User: The target is a sugar ABC transporter permease from Mastigocoleus.

Target sequence: MTNTSNIKIMISWSEDGLEDKELQAQTQKLIPEIKEVDGVETVNLVTVAEAPLGSKVFGPFSLGRLKTMVDPAKIKVLFEFVGDRMNGKAIELDVEANYKKLKLKVENEEELVTAIETAQKFIGE

Starting binder: MNEEKKRRALEIMKKLMPIVRREKGNDHTLKQELVEEDDDVRVILDVYKPDGKKALEIEVEVL

The two are predicted to dock like this:
Amino acid sequence: MTNTSNIKIMISWSEDGLEDKELQAQTQKLIPEIKEVDGVETVNLVTVAEAPLGSKVFGPFSLGRLKTMVDPAKIKVLFEFVGDRMNGKAIELDVEANYKKLKLKVENEEELVTAIETAQKFIGE
Amino acid sequence: MNEEKKRRALEIMKKLMPIVRREKGNDHTLKQELVEEDDDVRVILDVYKPDGKKALEIEVEVL
């Protein structure tokens, strides 16, 4: 399978008014759950400490960010899981596969069907 | 200079577009733009709900 190597999917979310430590705590709570999602090989927190100098530039909102390595045939499972857990938050899904990147910014979980099908088609291109 | 990346990114978005049209129907507004900066070519599709608010944004880049 030429495309069966795991691919990188970065999951980012933000919420106005949420404190950094609360968003990080919510993000960290998801790690063991995402590790159990079918098709996920690895999941790692991307912390604020890895951000460039000038974290104040991000203003009044925080970013939760996870880096996953996922079986491309199982991305629907991951996207649905994330959507169910992130009610009410804007979600960014960054898919990198085959020397190309897809960035999907969705307003809420209602847009996930479109995001899933778009990502599936993108990976095969 | 980045004409192959541009062609490929546009081709990919063209293949994604039918999915967006099918899922969003006729009541959403789609706007596509091309961003070229040195060696960085990105094709961006913005999808707006009937009330004018953005529903999603799709960006394709060939590395």
């Amino acid at each position: 399978m030429t495309n069966t190597s795991n691919i990188k999917i970065m999951i980012s979310w933000s919420e106005d008014g949420l404190e950094d430590k609360e968003l990080q705590a919510q993000t960290q709570k998801l790690i063991p759950e995402i590790k159990e999602v079918d098709g996920v090989e690895t999941v790692n927190l991307v912390t604020v400490a890895e951000a460039p100098l000038g974290s104040k530039v991000f203003g009044p909102f925080s970013l939760g960010r996870l880096k996953t390595m996922v079986d491309p045939a199982k991305i629907k499972v991951l996207f649905e899981f994330v959507g169910d857990r992130m009610n009410g938050k804007a979600i960014e899904l960054d898919v990198e596969a085959n020397y190309k990147k897809l960035k999907l910014k969705v307003e809420n979980e209602e847009e996930l069907v479109t995001a899933i099908e778009t990502a599936q088609k993108f990976i095969g291109e | 200079m980045n004409e192959e990346k541009k062609r490929r990114a546009l081709e990919i978005m063209k293949k994604l577009m039918p999915i967006v049209r099918r899922e969003k129907g006729n009541d959403h507004t789609l706007k596509q733009e091309l961003v070229e900066e040195d060696d960085d070519v990105r094709v961006i599709l913005d999808v707006y709900k009937p009330d004018g608010k953005k529903a999603l944004e799709i960006e394709v880049e060939v590395l």

Expert: All structures and effects on binding here are computed, so they are plausible estimates rather than measurements.

User: What happens with V60→D and L63→Y in the binder?

Expert: V60, on strand 3, grazes target K101, L102 and F122. Terminal L63 rests against target E96, Y99 and K101, with a backbone hydrogen bond to Y99. The variant is a large predicted loss. Y63 keeps only the packing against Y99, and binder A55 loses its backbone bond to target E107. Placing a charge beside hydrophobic residues may be costly, though either mutation could be responsible.

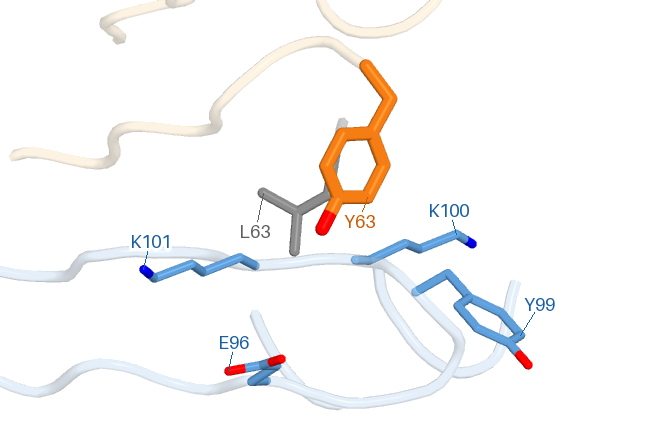
L63→Y, with the old side chain gray, the new one orange, and target E96, Y99, K100 and K101 blue. In every panel, a dashed line is a polar contact in that particular model; the text goes by what most predictions agree on, which may be fewer bonds.

User: What about A55→T with E61→Q?

Expert: Both sit on strand 3, pairing with the backbone of target E107 and K101 respectively, and A55 also touches target E111. This is a predicted gain, and the variant becomes the parent. Both pairings persist, T55 adds hydrogen bonds to target N108 and E111, and binder L56 now meets E111. The threonine hydroxyl probably helps, although Q61 may contribute.

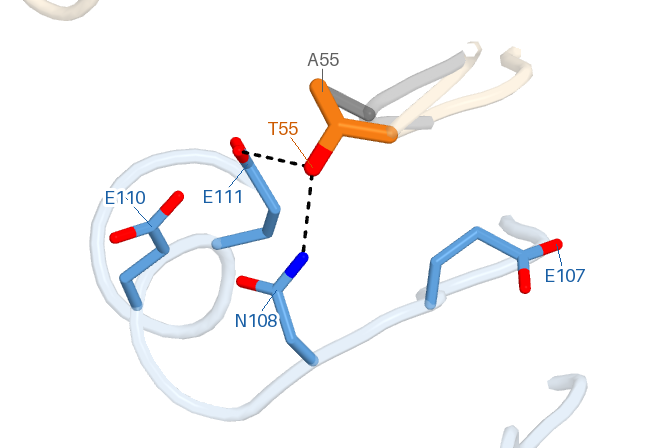
A55→T beside target E107, N108 and E111.

User: And I12→D with R22→K?

Expert: On helix 1, I12 leans on target K100, and R22 forms a salt bridge with target E117. A loss is predicted. D12 bridges to K100 and K22 to E117, but binder R8 loses its hydrogen bond to target E125. The new charge pair may not repay the lost hydrophobic packing.

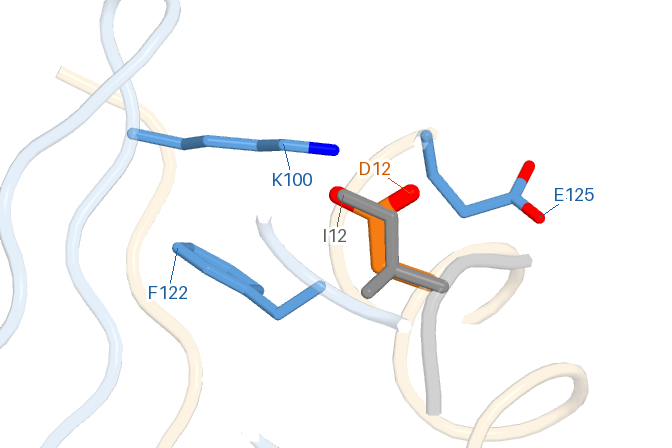
I12→D near target K100, F122 and E125.

User: How do T55→N and I58→S fare?

Expert: T55 bonds to target E107, N108 and E111, while I58, on the same strand, lies against target L104 and T118. The predicted loss is large. N55 holds only E111, and S58 just brushes target K103 and L104. Strand pairing and hydrophobic packing probably suffer together.

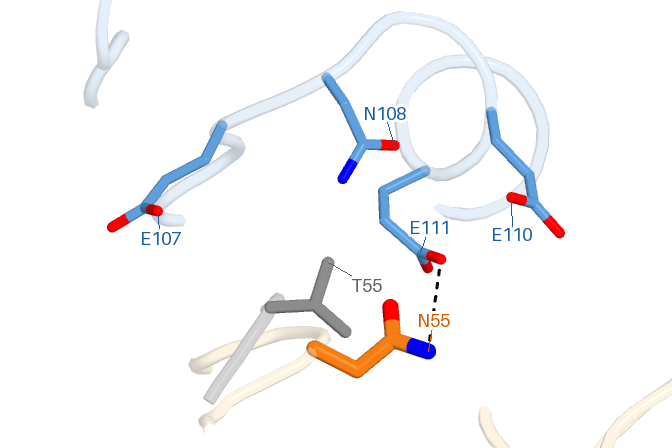
T55→N beside target E107, N108 and E111.

User: What do L16→Y and E59→A do?

Expert: Helix residue L16 nestles against target T118, K121 and F122, and strand residue E59 pairs with the backbone of target K103. They bring a predicted loss. Both replacements keep those contacts, though binder R8 releases target E125. The contacts leave the cause unclear.

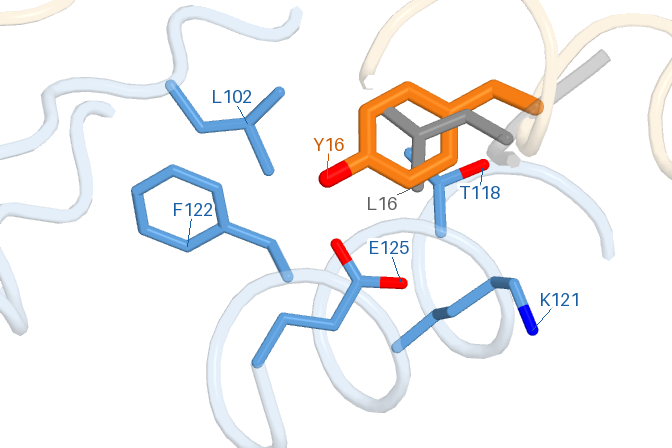
L16→Y among target T118, K121 and F122.

User: What about E23→N and V62→I?

Expert: E23, on helix 1, touches target T114 near the like-charged E117, while strand residue V62 skims target Y99 and K100. The prediction is essentially unchanged, so the parent stays. N23 hydrogen-bonds to T114 and E117, and I62 remains peripheral. The new bonds may merely replace bonds to water.

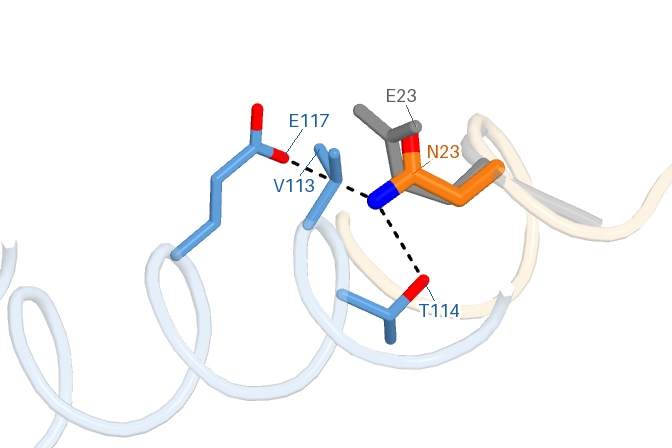
E23→N near target V113, T114 and E117.

User: And L16→I with L56→R?

Expert: L16 contacts target T118, K121 and F122, and L56, on strand 3, contacts target V106, E111 and T114. A large predicted loss follows. I16 retains only T118. R56 bonds to the backbone of target K105 but leaves V106 and T114, and binder T55 unpairs from target E107. Leucine's shape and nonpolar surface probably suit these sites better.

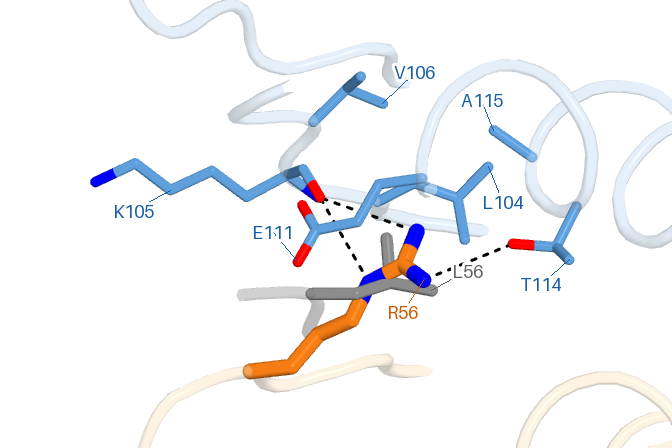
L56→R among target K105, V106, E111 and T114.

User: How about V60→R and L63→T?

Expert: V60 lightly touches target K101, L102 and F122, while L63 lies along target E96 and Y99 through K101. The result is a large predicted loss. R60 packs against L102 and F122 and bridges to target E125, but T63 hardly reaches Y99, and binder R8, I12 and K15 all lose contacts. Arginine may crowd the helix while the terminus loosens.

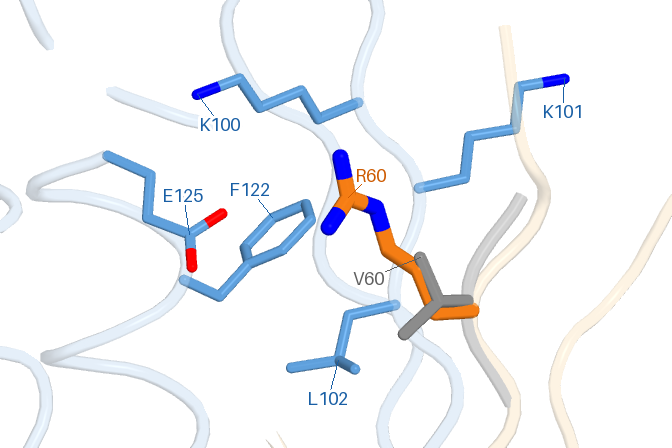
V60→R beside target L102, F122 and E125.

User: What comes of V20→L with L63→N?

Expert: Helix residue V20 grazes target T114 and T118, and L63 covers the patch around target Y99. This variant is a predicted loss. L20 still makes little contact, and N63 keeps the backbone bond but packs against Y99 alone. Reduced terminal packing or extra bulk at position 20 could explain it.

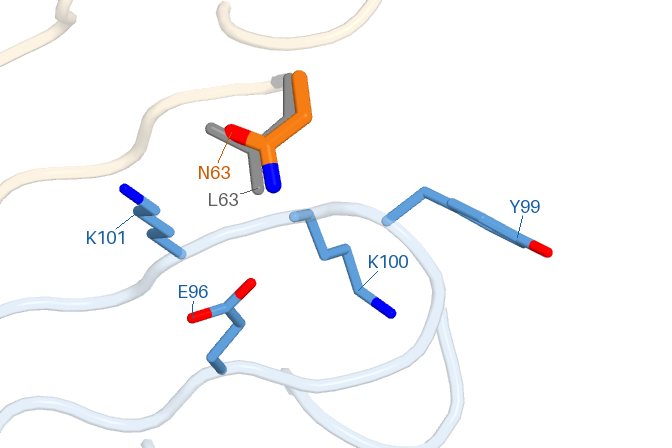
L63→N near target E96, Y99 and K101.

User: And K49→Y with L63→W?

Expert: Loop residue K49 forms a salt bridge with target E110, and L63 meets target E96 and Y99 through K101. The prediction is a loss. Y49 hydrogen-bonds to target N108 and E110, W63 keeps leucine's contacts, and binder I12 shifts from target K100 to F122. The missing salt bridge or tryptophan's bulk may be the cost.

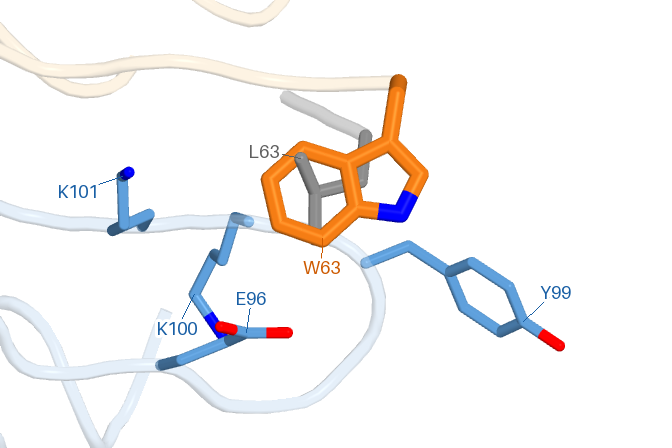
L63→W beside target E96, Y99, K100 and K101.

User: What about K15→R and T55→K?

Expert: K15, on helix 1, bridges to target E125, and T55 bonds to target E107, N108 and E111. Together the mutations give a predicted loss. R15 preserves its bridge, but K55 loses all three bonds, and binder K24 loses its bridge to E111. Position 55 seems the likelier cause.

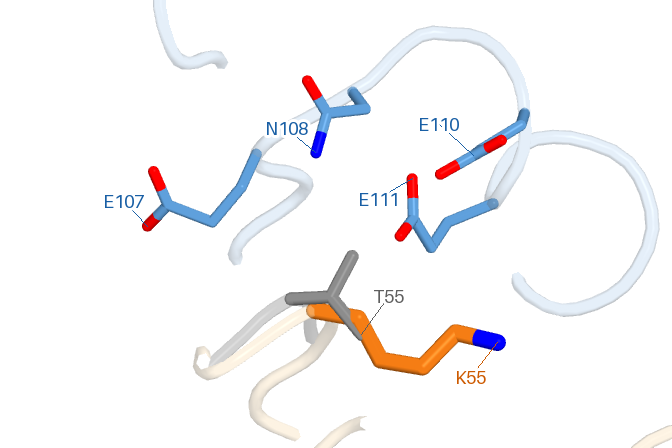
T55→K near target E107, N108 and E111.

User: How does K15→D with E23→N compare?

Expert: K15 pairs with the opposite charge of target E125, and E23 sits by target T114 and E117. Predicted binding holds level, and the parent is kept. D15 puts a like charge beside E125, while N23 bonds to T114 and E117. Since N23 also appeared in a neutral variant earlier, the K15 bridge looks dispensable.

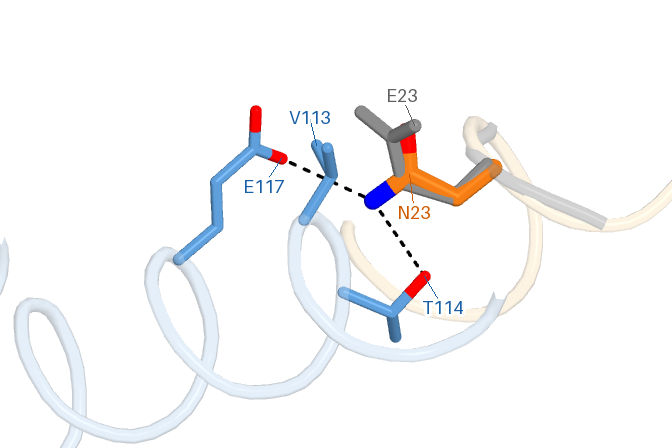
E23→N beside target V113, T114 and E117.

User: And E23→H with L63→Q?

Expert: E23 touches target T114, and L63 spans the patch around target Y99. There is no clear predicted change, so neither is kept. H23 contacts target V113 and T114 and bonds to E117. Q63 retains the backbone bond and packs against target Y99 and K101, which may suffice, unless H23 offsets a cost.

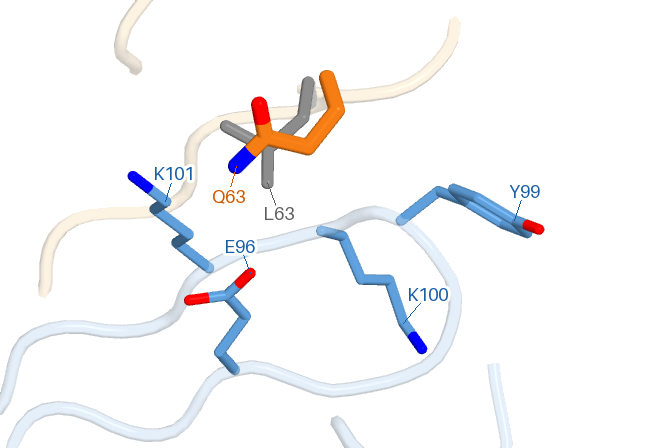
L63→Q near target E96, Y99 and K101.

User: What happens with I19→V and E23→G?

Expert: On helix 1, I19 rests against target E117 and K121, and E23 against target T114. The variant is predicted to match the parent, which stays. V19 keeps both partners and adds target T118, while G23 makes no stable contact. The side chain at position 23 apparently matters little.

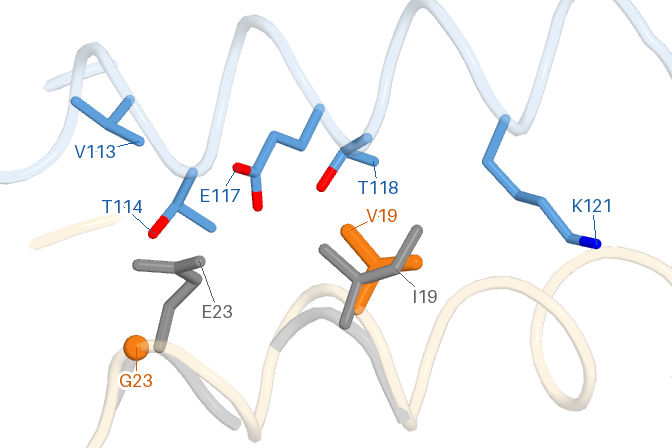
I19→V and E23→G facing target T114, E117, T118 and K121.

User: How about K15→H with E23→S?

Expert: K15 bridges to target E125, and E23 lies against target T114. Neither gain nor loss is predicted, and the parent remains. H15 and S23 hydrogen-bond to those same partners, while binder R22 loses its bridge to target E117. These polar helix contacts seem readily exchanged.

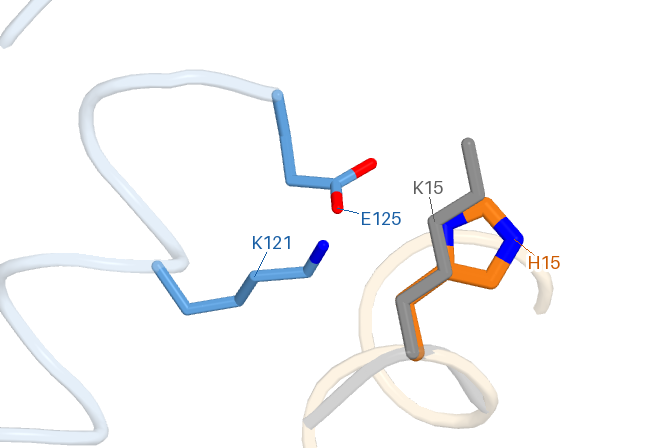
K15→H beside target K121 and E125.

User: And M1→S with K24→H?

Expert: M1 has no lasting target contact, and loop residue K24 bridges to target E111. This brings a predicted gain, and both mutations carry forward. S1 stays clear of the target, whereas H24 hydrogen-bonds to E111 and packs against it and target T114. The ring's mix of packing and polar bonding is the likely reason, though no variant isolates it.

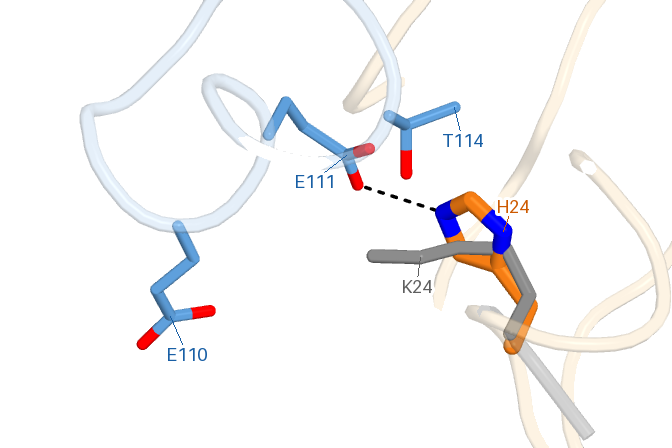
K24→H near target E110, E111 and T114.

User: Which design is best overall, and what does this target want?

Expert: The best predicted design carries M1→S, K24→H, A55→T and E61→Q: SNEEKKRRALEIMKKLMPIVRREHGNDHTLKQELVEEDDDVRVILDVYKPDGKKTLEIEVQVL

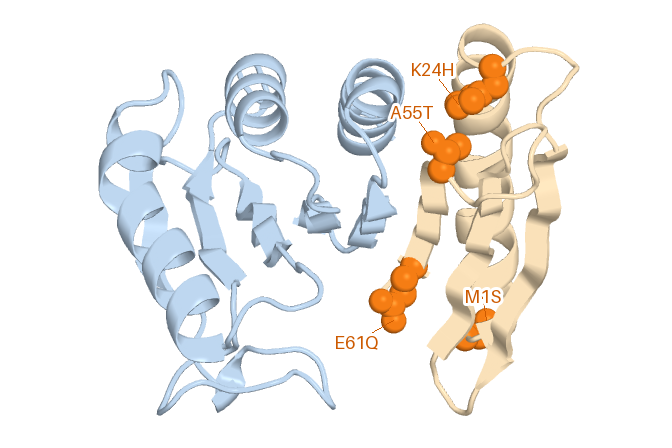
The final complex, with the target pale blue, the binder pale orange and side chains that differ from the start as orange spheres.

The predictions favor a binder strand whose residues 55, 57, 59, 61 and 63 pair with the backbone of target E107, K105, K103, K101 and Y99. Nonpolar side chains support it: binder L56 and I58 against target V106 and L104, and binder L16 against target T118, K121 and F122. Near target E111, they favor residues that both pack and hydrogen-bond, as T55 and H24 do. Binder positions 15 and 23 tolerate variety.

They disfavor charges at binder positions 12, 56 and 60, serine at 58, reshaping L16, and breaking the backbone pairing at either end of the strand. Because the mutations came in pairs, each of these preferences remains an inference.